Mutating a nanobody against a DUF4160 domain-containing protein

The target is a DUF4160 domain-containing protein from Pseudomonadota: MVIVYREYGLSVAIFLNDHEPPHVHVFGDRHAKIGLAGADGRPYLISHYKMKRNDVRRAIAIVNEHQIFLLAKWRDFHG

The starting nanobody, numbered sequentially along its chain: QVQLAESGGGLVQAGGSLRLSCAASGRLDDDWYMGWFRQAPGKERDFVAGIYLPNGSTYYADSVKGRFTITRDNYKNTLYLQMDSLKPEDTAVYYCKGERVPGIFRRSFTVWGQGTLVTVSS

Computed backbone of the complex, before any changes:
Amino acid sequence: MVIVYREYGLSVAIFLNDHEPPHVHVFGDRHAKIGLAGADGRPYLISHYKMKRNDVRRAIAIVNEHQIFLLAKWRDFHG
Amino acid sequence: QVQLAESGGGLVQAGGSLRLSCAASGRLDDDWYMGWFRQAPGKERDFVAGIYLPNGSTYYADSVKGRFTITRDNYKNTLYLQMDSLKPEDTAVYYCKGERVPGIFRRSFTVWGQGTLVTVSS
Repeated sequence: MVIVYREYGLSVAIFLNDHEPPHVHVFGDRHAKIGLAGADGRPYLISHYKMKRNDVRRAIAIVNEHQIFLLAKWRDFHG
Repeated sequence: QVQLAESGGGLVQAGGSLRLSCAASGRLDDDWYMGWFRQAPGKERDFVAGIYLPNGSTYYADSVKGRFTITRDNYKNTLYLQMDSLKPEDTAVYYCKGERVPGIFRRSFTVWGQGTLVTVSS
């Protein structure tokens, strides 16, 4: 995995051997998988494992704020 | 010191076309991602299209793929969004956004334009 961004004690990572749809993994005490752009172009929660509600909210906010950057990094890694 | 100014919004009938422009003041000579977002009444700002300036790679929301095209001016300071086959659901304020790639010890840097209204009537 490659950590591409950090904020609020959360790390955003892209896994090099992952597959569509474009998504990131957000790690804090727990982890979440967040889709980068859904049907309306919004980031969306795919899944999380016991992540606190506030950390899920922060994870989605980070992805929303840096969506262009994250989509471009996904493309750089998965061609 | 980068500022963005959108233009080209207006009223258009469904099925019609419109081209939005985003003029940048200042230099975009580092790794920048540029893009368009839109905000319908009562909704959050949603991603529409993006471009990575150094290599021209483009990205689209599924809802606009095949209908919208993001391009940049050869002079590097203007971004365009060509919008074809417009639908009433494309009605929104459209915003241009720039994001400079973050450094090891720097927060990301972002800049937004003022927005331009696009209204698509049936």

Every structure and binding outcome here comes from computational prediction, not measurement.

1. Y59E with E99Y appears detrimental to predicted binding. In the starting binder, Tyr59 rests against target Ala72 and Arg75, while Glu99 touches target His66 and Ile68 and hydrogen-bonds to the Phe69 backbone. The variant cannot be placed reliably, and either loss could be responsible.

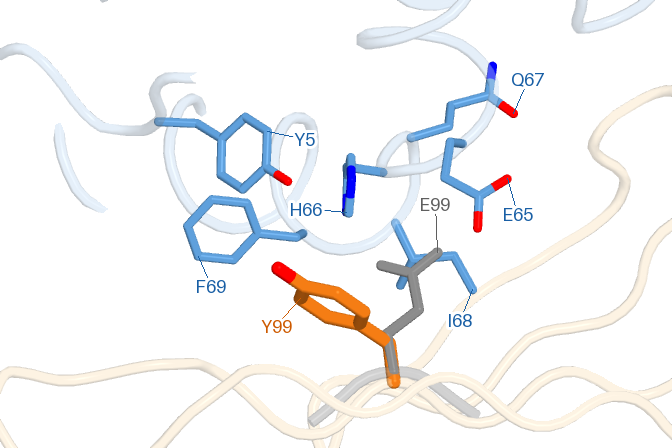
E99Y overlaid on the earlier pose near target His66, Ile68 and Phe69, with the old side chain gray, the new one orange and target residues blue. Each close-up shows one of several predicted models, with close polar atoms joined by dashes; the text goes by what most predictions agree on, which may be fewer bonds.

2. The Y33W, G35L and Y59F changes seem to hurt predicted binding. Binder Tyr33 normally covers target Ile68, Phe69 and Ala72, with Gly35 grazing Ile68. Larger side chains may crowd this hydrophobic patch, though no dependable pose emerges to show it.

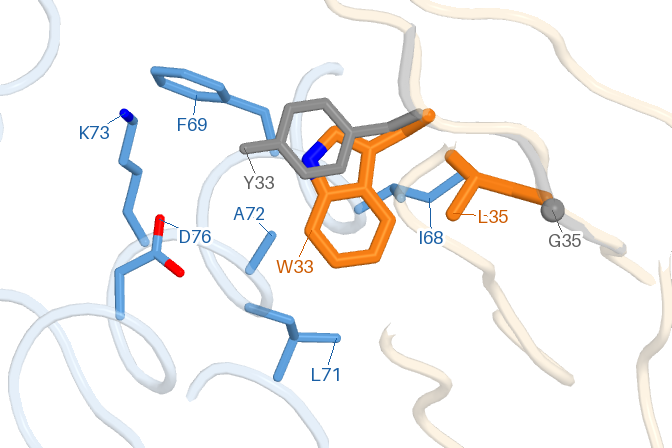
Y33W and G35L overlaid on the earlier pose near target Ile68, Phe69 and Ala72.

3. With Y33F and T110I included, the binder is expected to underperform the starting design. Both mutations remove a hydroxyl, one over the hydrophobic patch and one beside target Glu65. The resulting pose is too uncertain to say which matters.

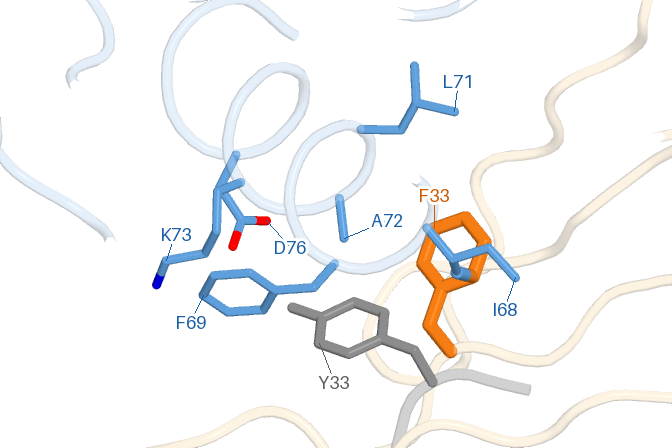
Y33F beside target Ile68, Phe69 and Ala72.

4. E99P with P102D appears harmful to predicted binding, and no clear pose results. Proline cannot reproduce binder Glu99's side-chain hydrogen bond, and aspartate puts a charge where binder Pro102 met target Phe69.

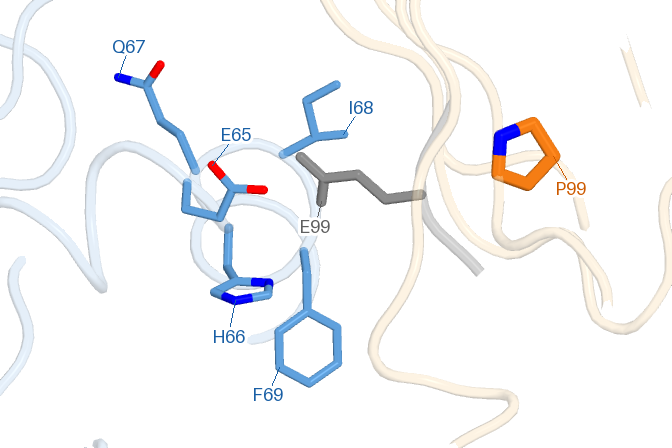
E99P overlaid on the earlier pose near target His66 through Phe69.

5. The Y52K and P102S changes seem to help predicted binding greatly, and both are carried forward. Neither new residue contacts the target steadily. However, binder Glu99 adds hydrogen bonds to the backbone of target Gln67 and Ile68, and Tyr59 reaches target Leu71, while Phe47 leaves target Ile68. Removing proline may let the CDR3 loop settle better, but the mutations are not tested separately.

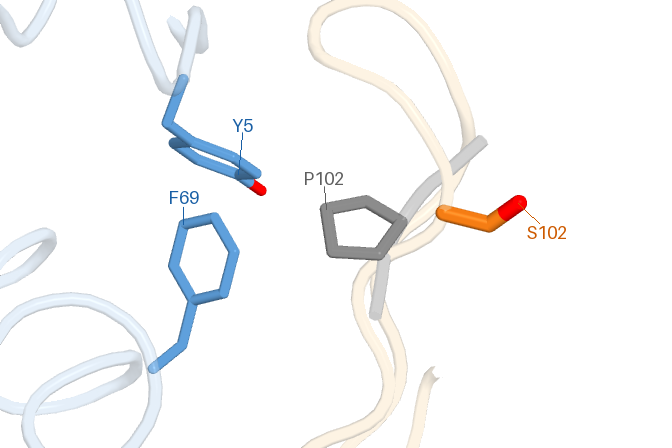
P102S near target Tyr5 and Phe69.

6. With Y33H, E99D and F105Y, the binder is predicted to track the best design so far closely, so they are not kept. His33 loses target Ala72, Tyr105 still meets target Arg6, and the shorter Asp99 trades three backbone hydrogen bonds for a bond to target His66. Two gains may compensate: binder Lys52 forms a salt bridge with target Asp76, and Phe47 returns to target Ile68.

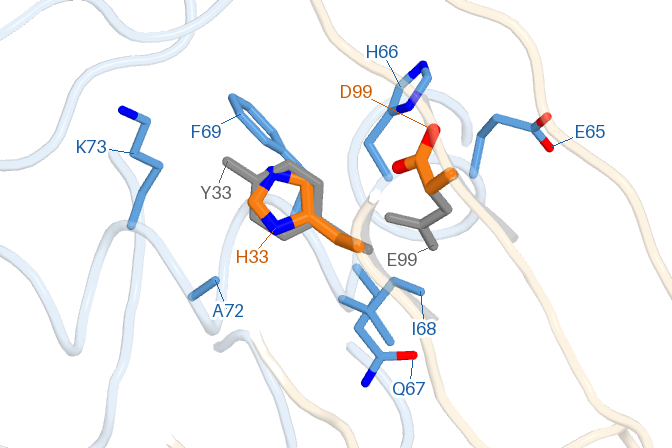
E99D and Y33H near target His66, Ile68, Phe69 and Ala72.

7. K97V with I104F appears severely detrimental to predicted binding, leaving no reliable pose. Valine cannot replace binder Lys97's hydrogen bond to the target Glu65 backbone, and phenylalanine may fit poorly where binder Ile104 lay against target Val4.

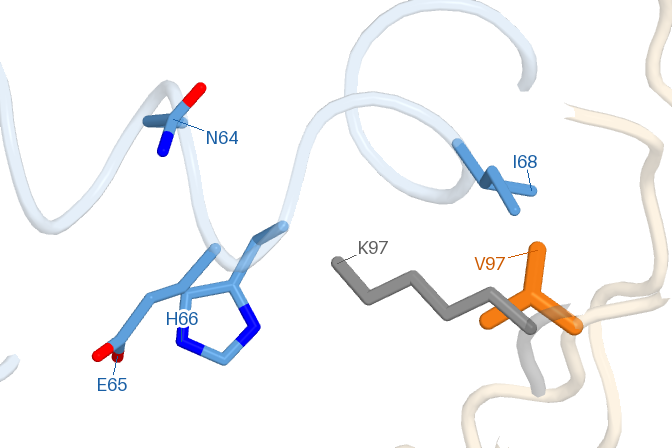
K97V near target Asn64, Glu65 and Ile68.

8. The K52I, E99S and T110A changes seem to hurt badly in the prediction, and the binder's placement becomes uncertain. Serine is probably too short to reach the target backbone as Glu99 does, and alanine lacks the hydroxyl that links Thr110 to target Glu65.

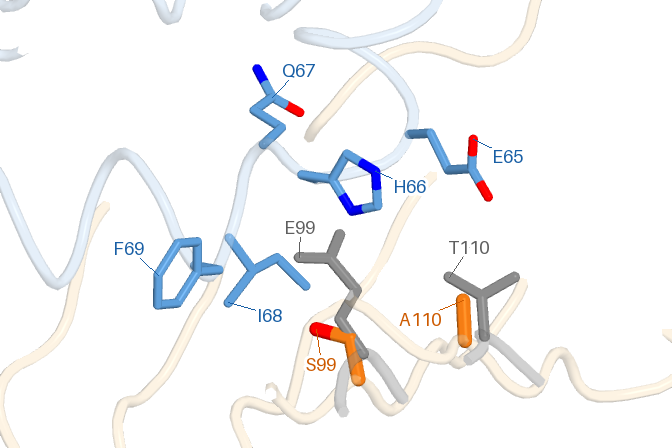
E99S and T110A near target Glu65 through Phe69.

9. As long as G35Y and T110Y are included, the binder is expected to fall far behind the best design so far. No convincing complex is found. Two large rings replace small residues beside target Ile68 and Glu65, plausibly causing crowding and disrupting the hydrogen bond from binder Thr110.

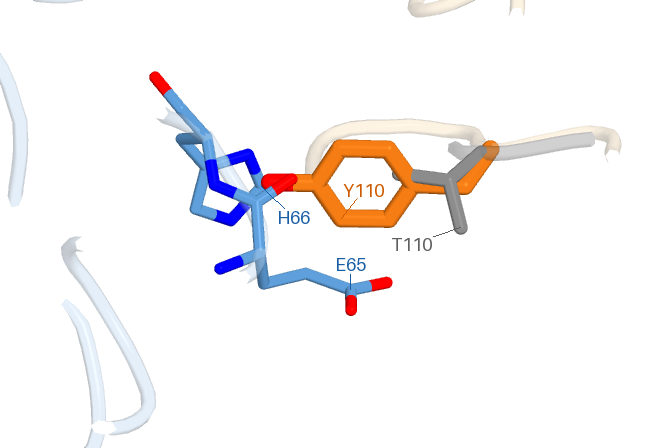
T110Y overlaid on the earlier pose near target Glu65 and His66.

10. W32Y with P54G appears beneficial to predicted binding, and both are kept. Neither position touches the target consistently, before or after, so the effect is probably indirect. Binder Lys52 gains a salt bridge with target Asp76 and Phe47 regains target Ile68, while binder Tyr59, Lys97 and Val101 lose contact with target Leu71, Ile68 and Tyr5, respectively.

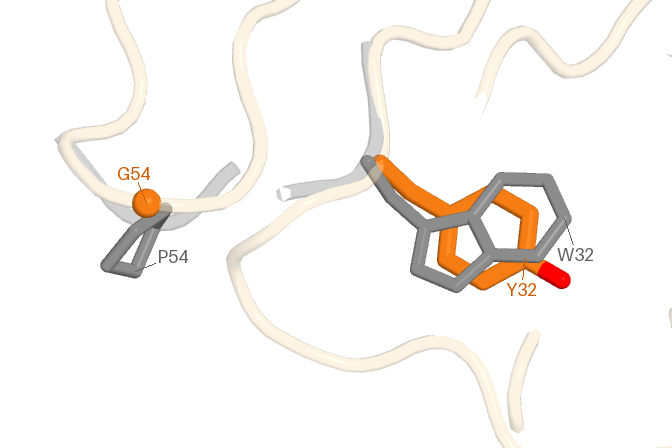
W32Y and P54G, with no target residue close enough to draw.

11. The G50R, T58S and E99H changes seem to hurt predicted binding greatly, and the pose is unresolved. Arginine adds bulk and charge where binder Gly50 skims target Ile68, and histidine is unlikely to match Glu99's hydrogen bonds. Binder Thr58 bonds to target Arg75 through its backbone, which serine could also do.

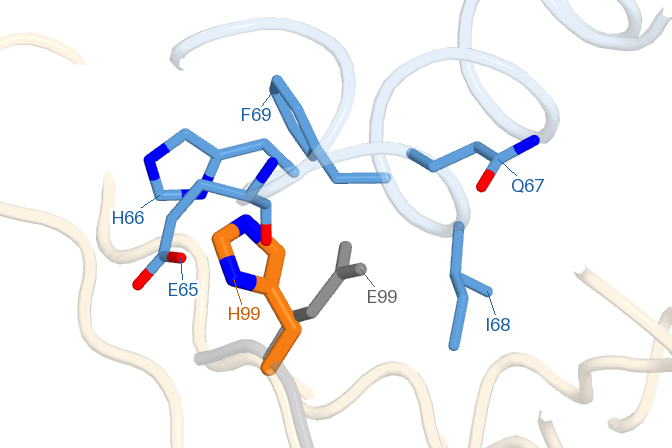
E99H overlaid on the earlier pose near target Gln67, Ile68 and Phe69.

12. With G50K and Y59N, the binder is predicted to trail the best design so far by a wide margin, without a settled pose. A long, charged side chain again lands near hydrophobic target Ile68, and asparagine lacks the broad ring that lay across target Ala72 and Arg75.

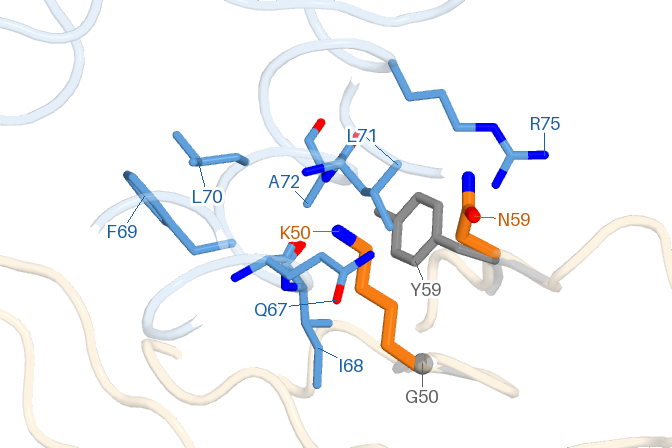
Y59N and G50K overlaid on the earlier pose near target Ile68, Ala72 and Arg75.

13. Y33G, M34K and S108V together appear very damaging to predicted binding, and the complex cannot be modelled confidently. Glycine removes the ring covering the target's hydrophobic patch, and valine cannot keep binder Ser108's hydrogen bond to target Tyr5. Met34 usually faces a nanobody's core, so lysine may also disturb the fold.

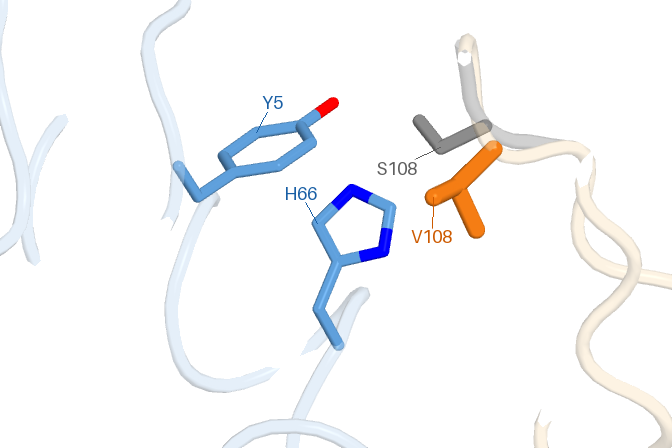
S108V overlaid on the earlier pose near target Tyr5 and His66.

14. The D30S, R106E and R107D changes seem to help predicted binding, and all three are carried forward. Only Arg106 had even brushed the target, and none of the replacements makes a lasting contact. Binder Phe105 now spreads onto target Val4 and Tyr5, and Val101 returns to Tyr5, although binder Thr58 and Ser108 lose their hydrogen bonds. The charge reversals may shift CDR3 against this target strand.

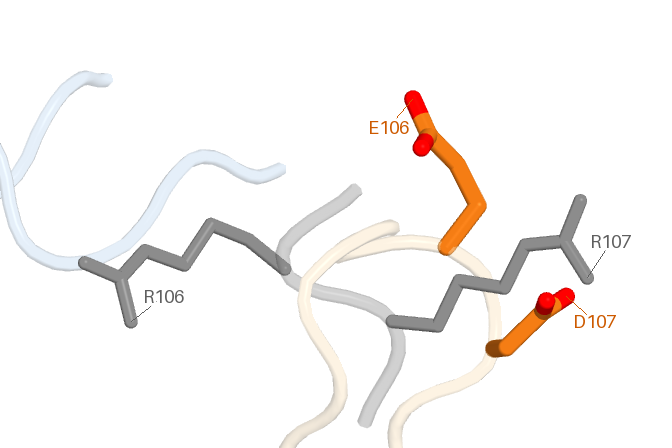
R106E and R107D, with the old binder overlaid on the new pose and no target residue close enough to draw.

15. With Y59W and K97L included, the binder is expected to do far worse than the best design so far. Leucine cannot supply Lys97's hydrogen bonds to the backbone of target Asn64 and Glu65, and tryptophan may be too large beside target Ala72 and Arg75. There is no trustworthy pose to distinguish these explanations.

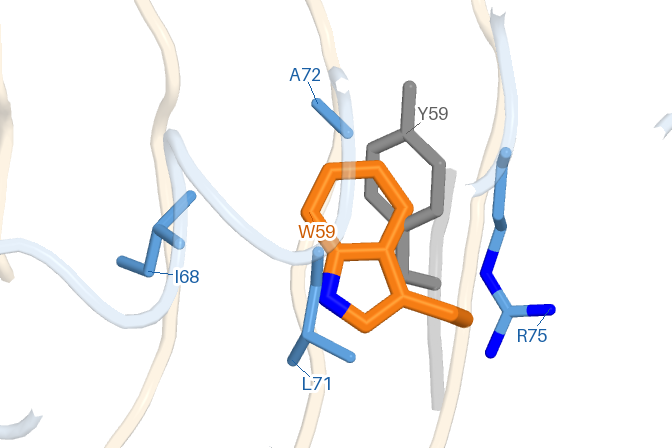
Y59W near target Leu71, Ala72 and Arg75.

16. S30D, K52Y and E106R, which restore three starting residues, appear detrimental to predicted binding. Binder positions 30 and 106 have no stable contact either way, but Tyr52 loses the salt bridge to target Asp76. That is a plausible cause, although the other charge changes may contribute.

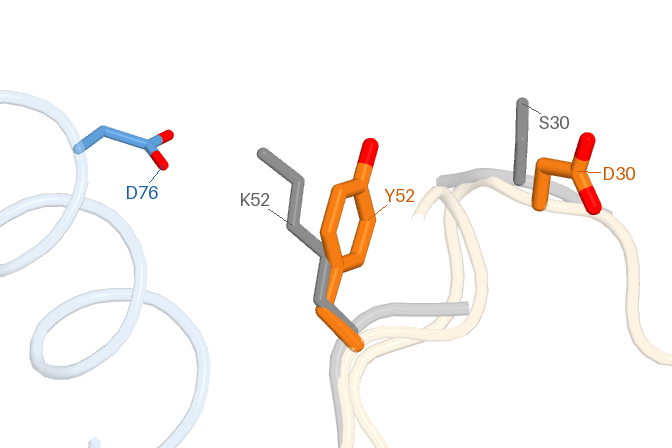
K52Y and S30D, shown with target Asp76.

17. The Y33P and E99L changes seem to hurt predicted binding severely, giving no credible pose. Leucine's side chain cannot accept hydrogen bonds from the backbone of target Gln67, Ile68 and Phe69. Proline removes binder Tyr33's aromatic surface and may distort its loop.

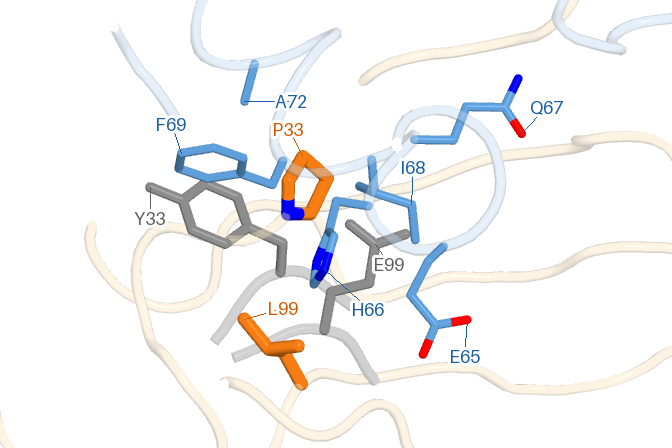
E99L and Y33P overlaid on the earlier pose near target Ile68, Phe69 and Ala72.

18. With Y33H, F105H and T110H, the binder is predicted to fall well short of the best design so far. His33 loses target Ala72, His105 only grazes the target strand, and His110 touches target Glu65 without a hydrogen bond. Binder Tyr59 also moves from target Ala72 and Arg75 to Pro22 and Leu71. Since Y33H is tolerated in round 6, albeit with different partners, the other two mutations are likelier causes of this large drop.

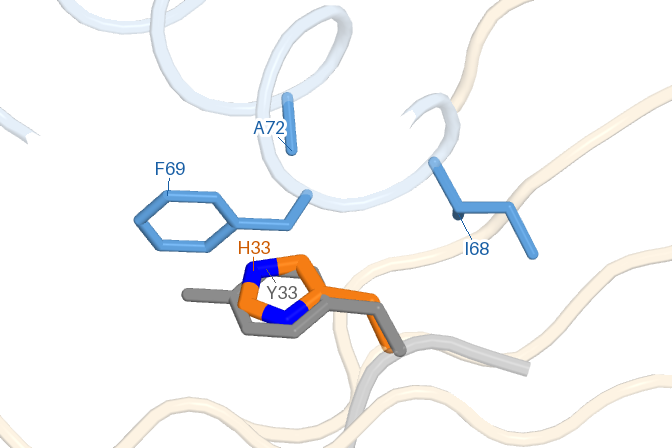
Y33H beside target Ile68, Phe69 and Ala72.

19. Y33F, Y59D and V101R together appear unfavorable to predicted binding. Phe33 and Arg101 keep their predecessors' contacts, while Asp59 leaves target Ala72 for Leu71 and forms a salt bridge with Arg75. Binder Phe105 loses target Val4 and Tyr5, and Lys97 loses its bond to target Asn64. These losses apparently outweigh the salt bridge and some new packing by binder Lys97 and Ile104.

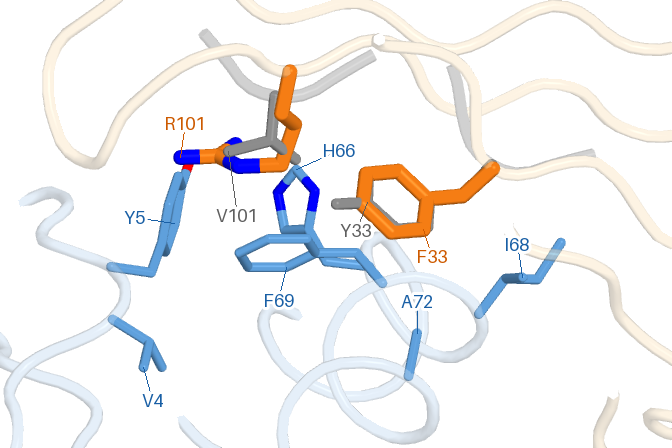
Y33F and V101R near target Tyr5, Ile68, Phe69 and Ala72.

The best design overall comes from round 14 and is predicted to bind far better than the start. It carries D30S, W32Y, Y52K, P54G, P102S, R106E and R107D: QVQLAESGGGLVQAGGSLRLSCAASGRLDSDYYMGWFRQAPGKERDFVAGIKLGNGSTYYADSVKGRFTITRDNYKNTLYLQMDSLKPEDTAVYYCKGERVSGIFEDSFTVWGQGTLVTVSS

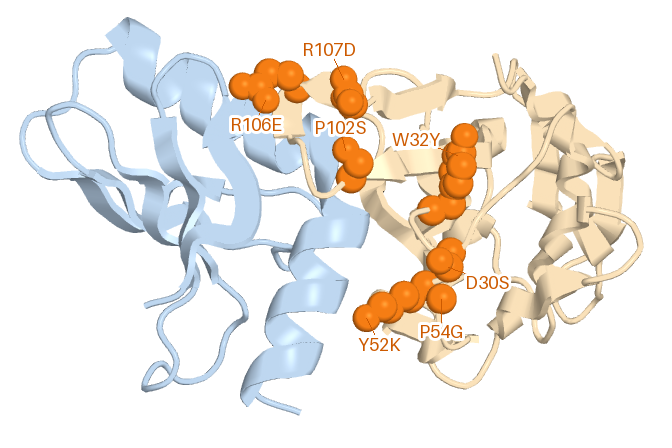
The final complex, with the target pale blue, the binder pale orange and side chains that differ from the start as orange spheres.

The predictions favor a binder that covers the target's helical patch of Ile68, Phe69, Leu71 and Ala72 with aromatic side chains, here Tyr33, Phe37, Phe47 and Tyr59. Hydrophobic binder residues Val101 and Phe105 extend this surface onto the target strand from Val4 to Arg6.

They also favor polar side chains of suitable reach. Binder Glu99 bonds to the backbone of target Gln67 through Phe69, Lys97 to the backbone of target Asn64 and Glu65, and Thr110 to target Glu65. Salt bridges join binder Lys52 to target Asp76, and binder Glu44 and Asp46 to target Arg42.

Because mutations always come in groups, advice on single positions is an inference. Still, the predictions argue against bulk at binder positions 35, 50 and 110, nonpolar replacements for Lys97, Glu99 or Thr110, and replacing Tyr59 or removing the aromatic ring at 33. They favor keeping that core and adjusting the surrounding loop residues, most of which make little contact themselves.